# Side chains at an interface: a minibinder for a Brochothrix IDEAL domain-containing protein

We start with a 66-residue minibinder that lays a short strand and two helices against an IDEAL domain-containing protein from Brochothrix.

Target sequence: MLNITTAEKRDFLTWFLQHYRVHIPEVIILLDFLKNNDEVLESVHFVNDITRCERAMIVSTDNLDQEPFLFFKKHLVTTEPQKAFHDIRMHPEQAIYVQVDFPHALTSPEYVGVKEDNPYQMMQTLSNAERSEVNTFISETLRQERIADVTELINQALDEGNLDDFNEWTRVLKELKEISLAK

Starting binder: DNFEIDLSSLSPEKAKTARVFVALIQLFRNKASSEEGTEKSRQILANLESALARFLDRNGVKIRYN

This is the structural model for those sequences.
Amino acid sequence: MLNITTAEKRDFLTWFLQHYRVHIPEVIILLDFLKNNDEVLESVHFVNDITRCERAMIVSTDNLDQEPFLFFKKHLVTTEPQKAFHDIRMHPEQAIYVQVDFPHALTSPEYVGVKEDNPYQMMQTLSNAERSEVNTFISETLRQERIADVTELINQALDEGNLDDFNEWTRVLKELKEISLAK
Amino acid sequence: DNFEIDLSSLSPEKAKTARVFVALIQLFRNKASSEEGTEKSRQILANLESALARFLDRNGVKIRYN
């Protein structure tokens, strides 16, 4: 949608650090680094939802139940800001997607002005339909994982000549495949 | 409270699944703690946490705490 400038992103980060408490000093240092490094800041993309992003972070100020910081790479999830800082210094030109959680973030003009997603598309708080889809995705992924595991148990039973295990795991596999049909 | 999950032993699809679970858990932690939070939000959160734990365990992936 937008040509969001590094100046606009810097203004947001300046405002955010003035108005909200980030509880981890290393996260404050990280955000200050982003604010003062134009190459990196150009590669920073503020979004409402990082679930589709392979390189992302979530910074949270709101409550005791959330992790205050999360960093995601293709092969890593960590709460350690130093891992994010190291990665950003090593790869300053790679896009990184940033979700910032703070009170009333969805309606804050300062934040809305720098986000790349449409706020109304991100009035997902998950609807009932979308929540149902998430649960279905999770359930099907877990079922497929179990099918793969049972298939390996069948192969082990064949290799060992264990007829009792073969019969049991074959029955379990048939049941797993039938759950999807009965849905 | 600080943790790390090394996903390098997982296939790309399984690594993506783990990342999606973590992100959804954080989202539902935010929703459950907001003024719009409900018992259903808290139950979905608990289910997601349990599902992630079982998924990581089944794949031999450990959560490292600091």

The binder's N-terminal stretch pairs backbone to backbone with target H75, V77 and T79. Its first helix sets V22, A23 and Q26 against a patch around target L70 and F72, while its second runs along the target helix bearing R131, I138 and L142. Throughout, residues are the binder's unless labelled as the target's.

All structures and binding effects here are computed, and none has been tested by experiment. Each mutant is built on and compared with the current lead, initially the starting design.

## 1. D1R/A23L

Problem: Would ordering D1R/A23L give us a better binder?

Solution: No, a far worse one is predicted. D1, at the N-terminus, only grazes the target, whereas A23 in the first helix fits against target T51 and F72. Leucine may be too large there, but the mutant cannot be placed reliably, and neither mutation is tested alone.

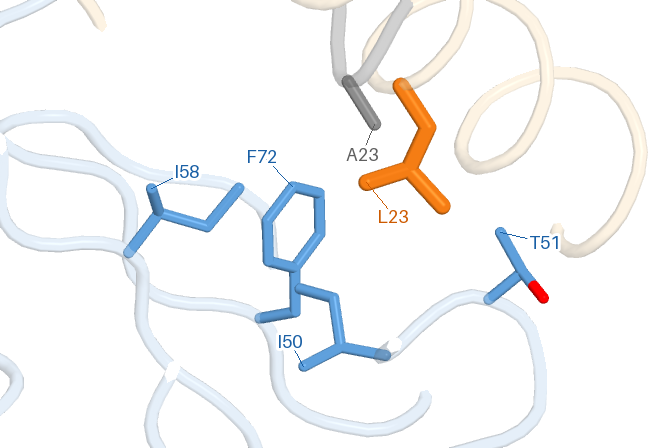
A23L beside target I50, T51, I58 and F72, with the old side chain gray, the new one orange and target residues blue. Throughout, dashed lines are the polar contacts of just the one model drawn; only those that persist from model to model count as bonds in the text.

## 2. V22W/N30L

Problem: How does V22W/N30L look for binding?

Solution: Poor; predicted binding deteriorates sharply. V22 nestles among target L70, F72 and V77, and N30, farther along the helix, touches target Q66. No dependable complex emerges, so we can only suspect that tryptophan overfills a hydrophobic site suited to valine.

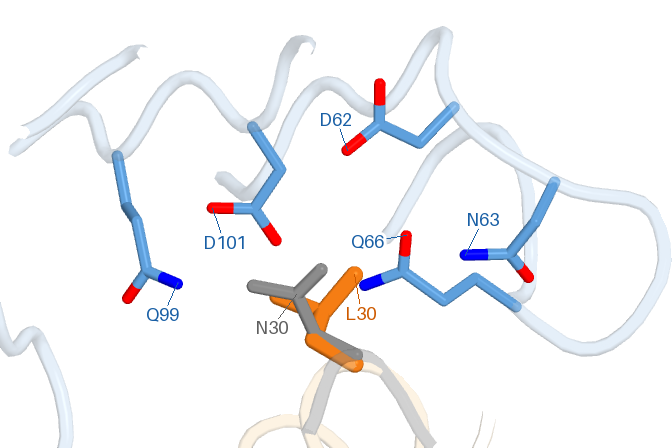
N30L laid onto the earlier design's pose, near target D62, N63 and Q66.

## 3. K14N/V22F

Problem: In what direction, if any, would K14N/V22F move binding?

Solution: Downward, by prediction. Neutral asparagine cannot keep K14's salt bridge to target E145, and phenylalanine again enlarges position 22. Either could hurt, and the mutant's placement is too uncertain to tell us which.

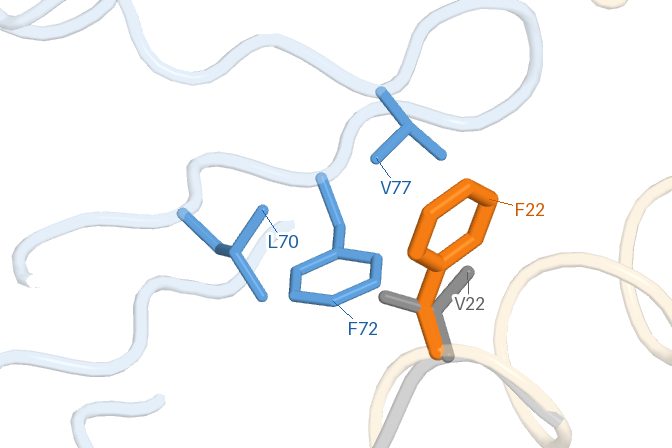
V22F with target L70, F72 and V77.

## 4. L24V/F55Y

Problem: Does L24V/F55Y bind less well than the current lead?

Solution: Probably so, according to the modelling. L24 in the first helix rests on target I138, and F55 in the second brushes target E145. The shorter valine may fall short of its hydrophobic partner, though the new contacts are unresolved.

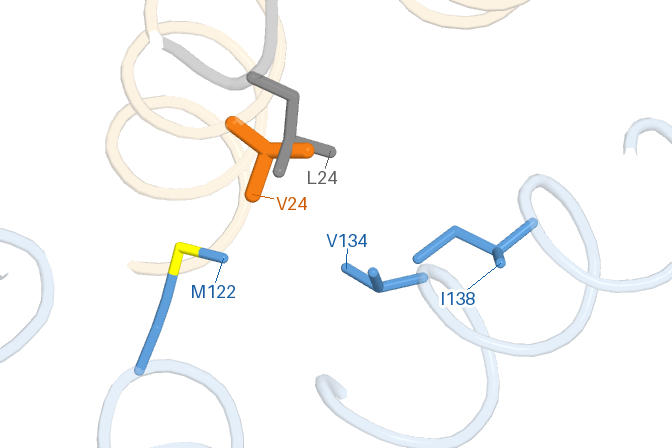
L24V with target M122, V134 and I138.

## 5. R19A/Q26M

Problem: In deciding what to keep, should we expect R19A/Q26M to bind worse?

Solution: Yes, we expect far worse binding. In the first helix, R19 lies against target F72 and K74 and hydrogen-bonds to the latter's backbone. Q26 fits against target I58, Q66, E67 and L70, with hydrogen bonds to target S60 and the E67 backbone. Alanine and methionine lack those polar groups, a plausible cause, although no trustworthy structure confirms it.

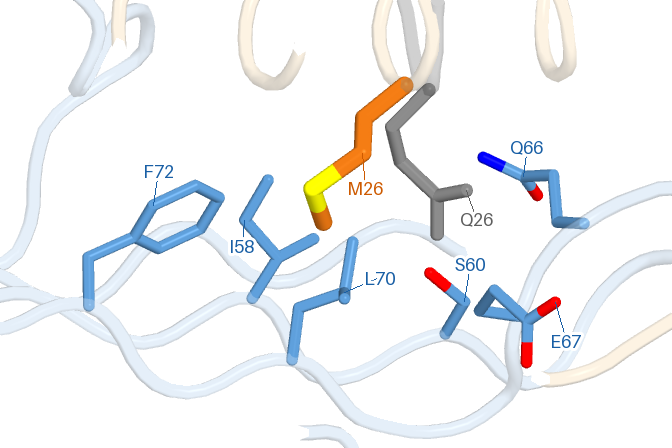
Q26M laid onto the earlier design's pose, among target I58, S60, Q66, E67 and L70.

## 6. R19Q/Q26K

Problem: Does R19Q/Q26K leave binding unchanged?

Solution: No, computed binding falls steeply. Both replacements are polar, yet the mutant finds no convincing position on the target. Glutamine lacks arginine's reach and charge, and lysine's side chain cannot accept hydrogen bonds as an amide does, so polarity alone seems insufficient for this pair.

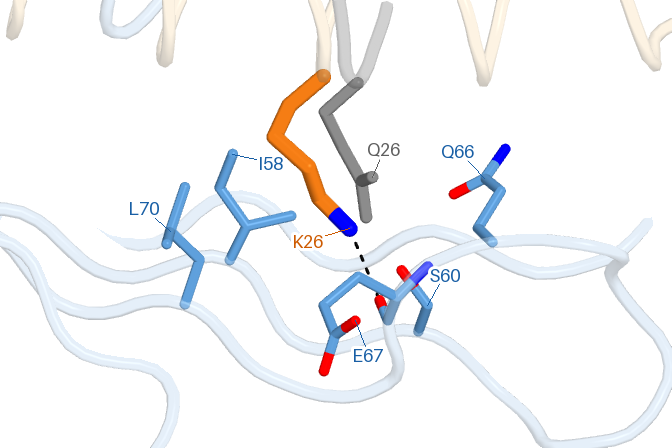
Q26K with target I58, S60, Q66, E67 and L70.

## 7. L7E/F21E

Problem: Would L7E/F21E give us a better binder than we have now?

Solution: No, it is predicted to be much worse. L7, in the loop after the strand, leans on target H75, and F21 in the first helix meets target I138. The new arrangement is uncertain, but burying carboxylates in place of these hydrophobic groups is likely costly.

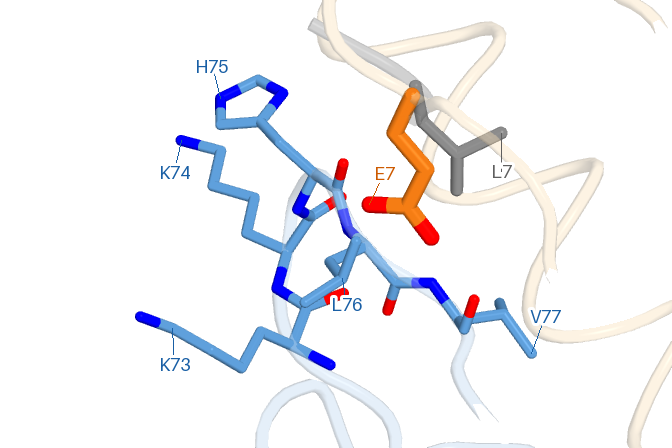
L7E laid onto the earlier design's pose, beside target K74, H75 and L76.

## 8. F3W/S8T

Problem: What are the prospects for F3W/S8T?

Solution: Promising: predicted binding improves greatly. In the N-terminal loop, W3 keeps phenylalanine's contacts with target E67, L70 and T79, reaches target V77 and adds a hydrogen bond to target E67. Position 8 only skims target H75 before and after. Elsewhere, I5 loses its packing against target V77, and Q26 its hydrogen bond to target S60. Tryptophan's broader ring and NH donor plausibly explain the gain, though F3W is not tested alone. This mutant becomes the current lead.

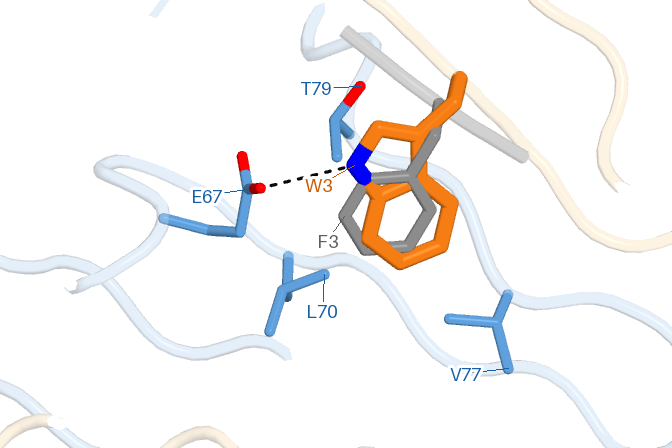
F3W with target E67, L70, V77 and T79.

## 9. L7V/V22M

Problem: Which way, if any, would L7V/V22M move binding?

Solution: Far downward, in the prediction. In the current lead, L7 touches target H75 and L76, which valine may struggle to reach. Methionine, though flexible, may crowd target L70, F72 and V77. With no reliable view of the mutant complex, both ideas remain inferences.

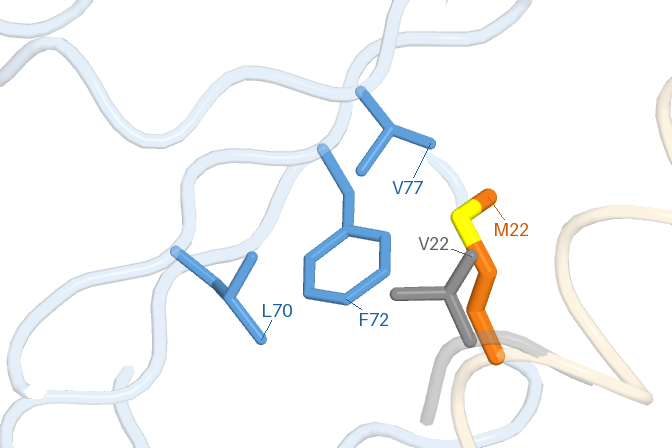
V22M laid onto the earlier design's pose, against target L70, F72 and V77.

## 10. L7F/F28D

Problem: Does L7F/F28D bind less well than the current lead?

Solution: Yes, it is modelled to bind far less well. F28 in the first helix lies against target R131. Aspartate might pair with that arginine, but it gives up a broad packing surface, while phenylalanine may fit poorly in L7's place. The mutant's contacts are too uncertain to settle the cause.

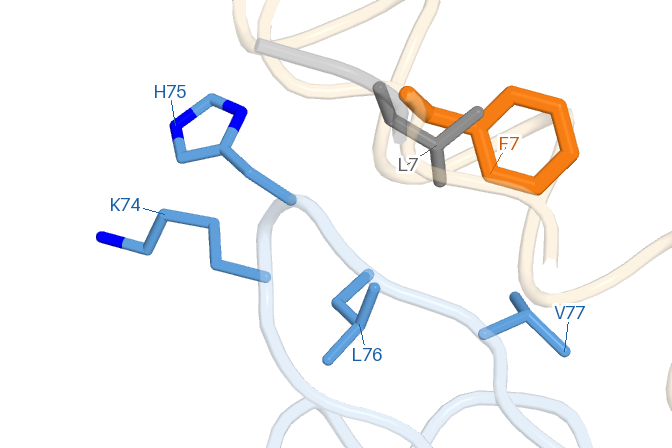
L7F laid onto the earlier design's pose, beside target K74, H75, L76 and V77.

## 11. T8S/R19N

Problem: Should we expect T8S/R19N to bind worse than the design we are keeping?

Solution: Yes, weaker binding is expected. Position 8 stays at the fringe, near target H75. N19 still touches target F72 and now hydrogen-bonds to the target K73 backbone, but it loses arginine's packing and hydrogen bond with target K74. This suggests that arginine's reach matters, although T8S may contribute.

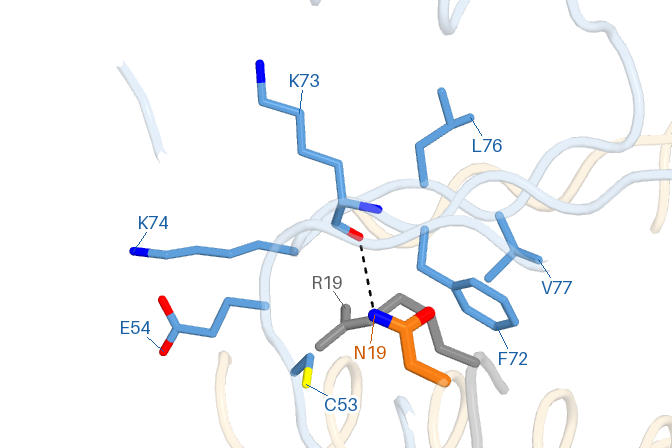
R19N with target E54, F72, K73 and K74.

## 12. S41D/R54E

Problem: Does S41D/R54E leave binding where it is?

Solution: No, predicted binding goes up. Neither original residue, both in the second helix, keeps a consistent hold on the target. Now D41 forms a salt bridge with target R131, and E54 rests against target L142. In the first helix, V20 and L24 gain contact with target F137, and F21 with target T141. Charge pairing and closer helix packing may both help, and the two mutations join the current lead.

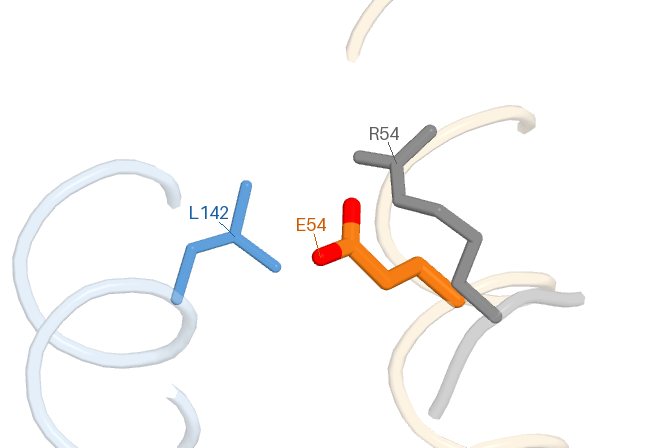
R54E with target L142.

## 13. Q26Y/S33Q

Problem: Would ordering Q26Y/S33Q get us a better binder?

Solution: No, the prediction is a far worse one. Y26 retains much of glutamine's network but loses target L70. Q33 trades serine's hydrogen bond to target N63 for one to the target D65 backbone. N30 gains a hydrogen bond to target Q66, yet R29 stops packing against target D65 and Q66, and L7 leaves target L76. The bulky ring may unsettle the fit, though these contacts do not fully explain so large a drop.

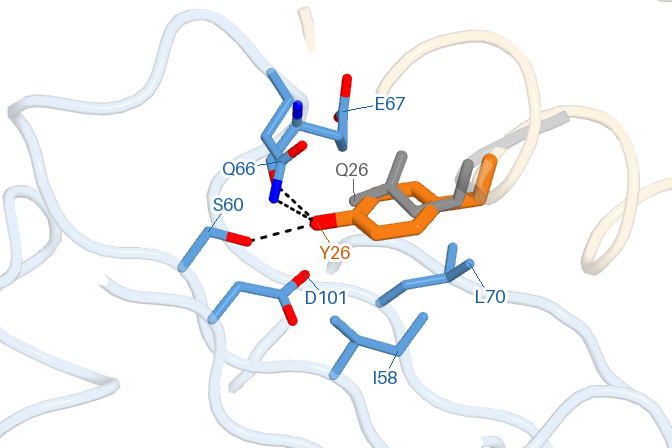
Q26Y with target I58, S60, Q66, E67 and L70.

## 14. N30G/K31L

Problem: How does N30G/K31L look for binding?

Solution: Encouraging: computed binding improves. Late in the first helix, G30 gives up asparagine's packing against target Q66, while L31 touches target L126 as lysine does. Leucine is plausibly a better neighbor for that hydrophobic residue, but the contacts alone do not explain the gain. Both mutations are carried into the current lead.

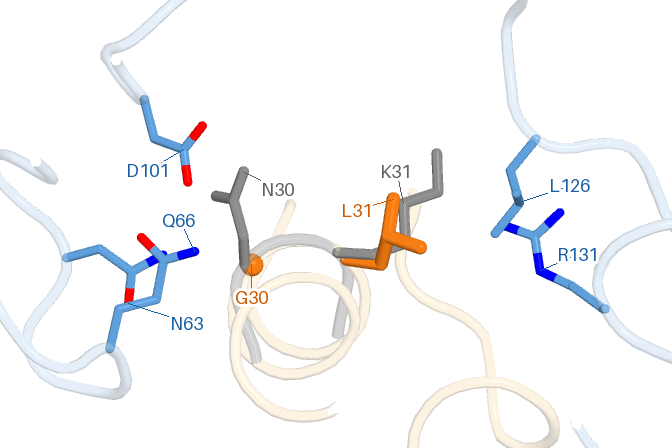
N30G and K31L with target N63, Q66, L126 and R131.

## 15. N2Y/V20L

Problem: In what direction, if any, would N2Y/V20L shift binding?

Solution: Neither; predicted binding stays about the same. In the N-terminal loop, Y2 loses asparagine's hydrogen bond to target T79, keeps target E80 and adds target P81. L20 keeps target F137 and adds target T51. Meanwhile, E4 loses its hydrogen bond to target T78, R19 its contact with target E54, and A23 its contact with target F72. Gains and losses may cancel, and the current lead stands.

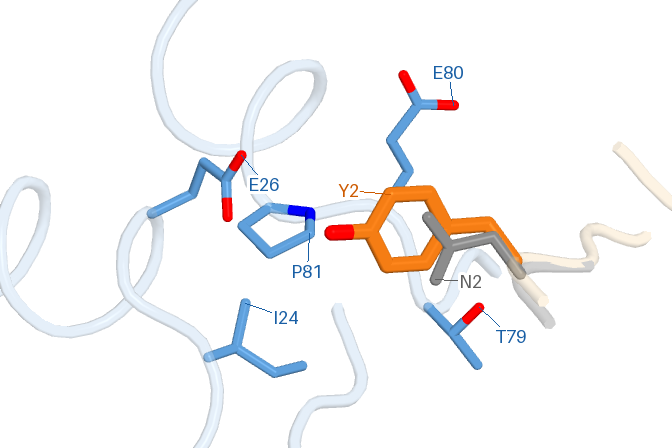
N2Y with target T79, E80 and P81.

## What this target wants from a binder

The best design overall carries F3W/S8T/N30G/K31L/S41D/R54E. It is predicted to bind far better than the start, with a confidently modelled interface.

Final binder: DNWEIDLTSLSPEKAKTARVFVALIQLFRGLASSEEGTEKDRQILANLESALAEFLDRNGVKIRYN

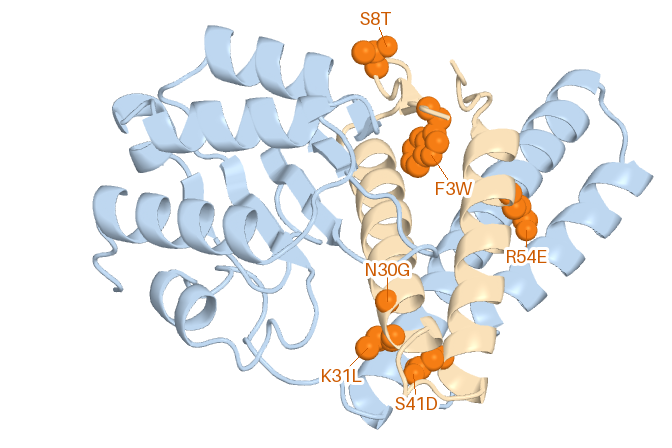
The final complex, with the target pale blue, the binder pale orange and side chains that differ from the start as orange spheres.

The mutations come in pairs, so preferences at single positions are inferences. Along the target's strand, the predictions favor backbone pairing, with tryptophan at position 3 packing against target L70 and V77 and hydrogen-bonding to target E67. They also favor leucine at 7, long arginine at 19, compact valine and alanine at 22 and 23, and glutamine's amide at 26.

Toward the target's helix, they favor hydrophobic side chains at 21, 24, 28 and 31, aspartate at 41 facing target R131, and glutamate at 54. K14 and R58 keep their salt bridges to target E145 and D149. Threonine at 8 and glycine at 30 accompany gains, while positions 2 and 20 appear tolerant.

The predictions argue against enlarging 22 or 23, shortening 19, replacing L7 or Q26, and putting acidic side chains in place of the aromatic rings at 21 and 28.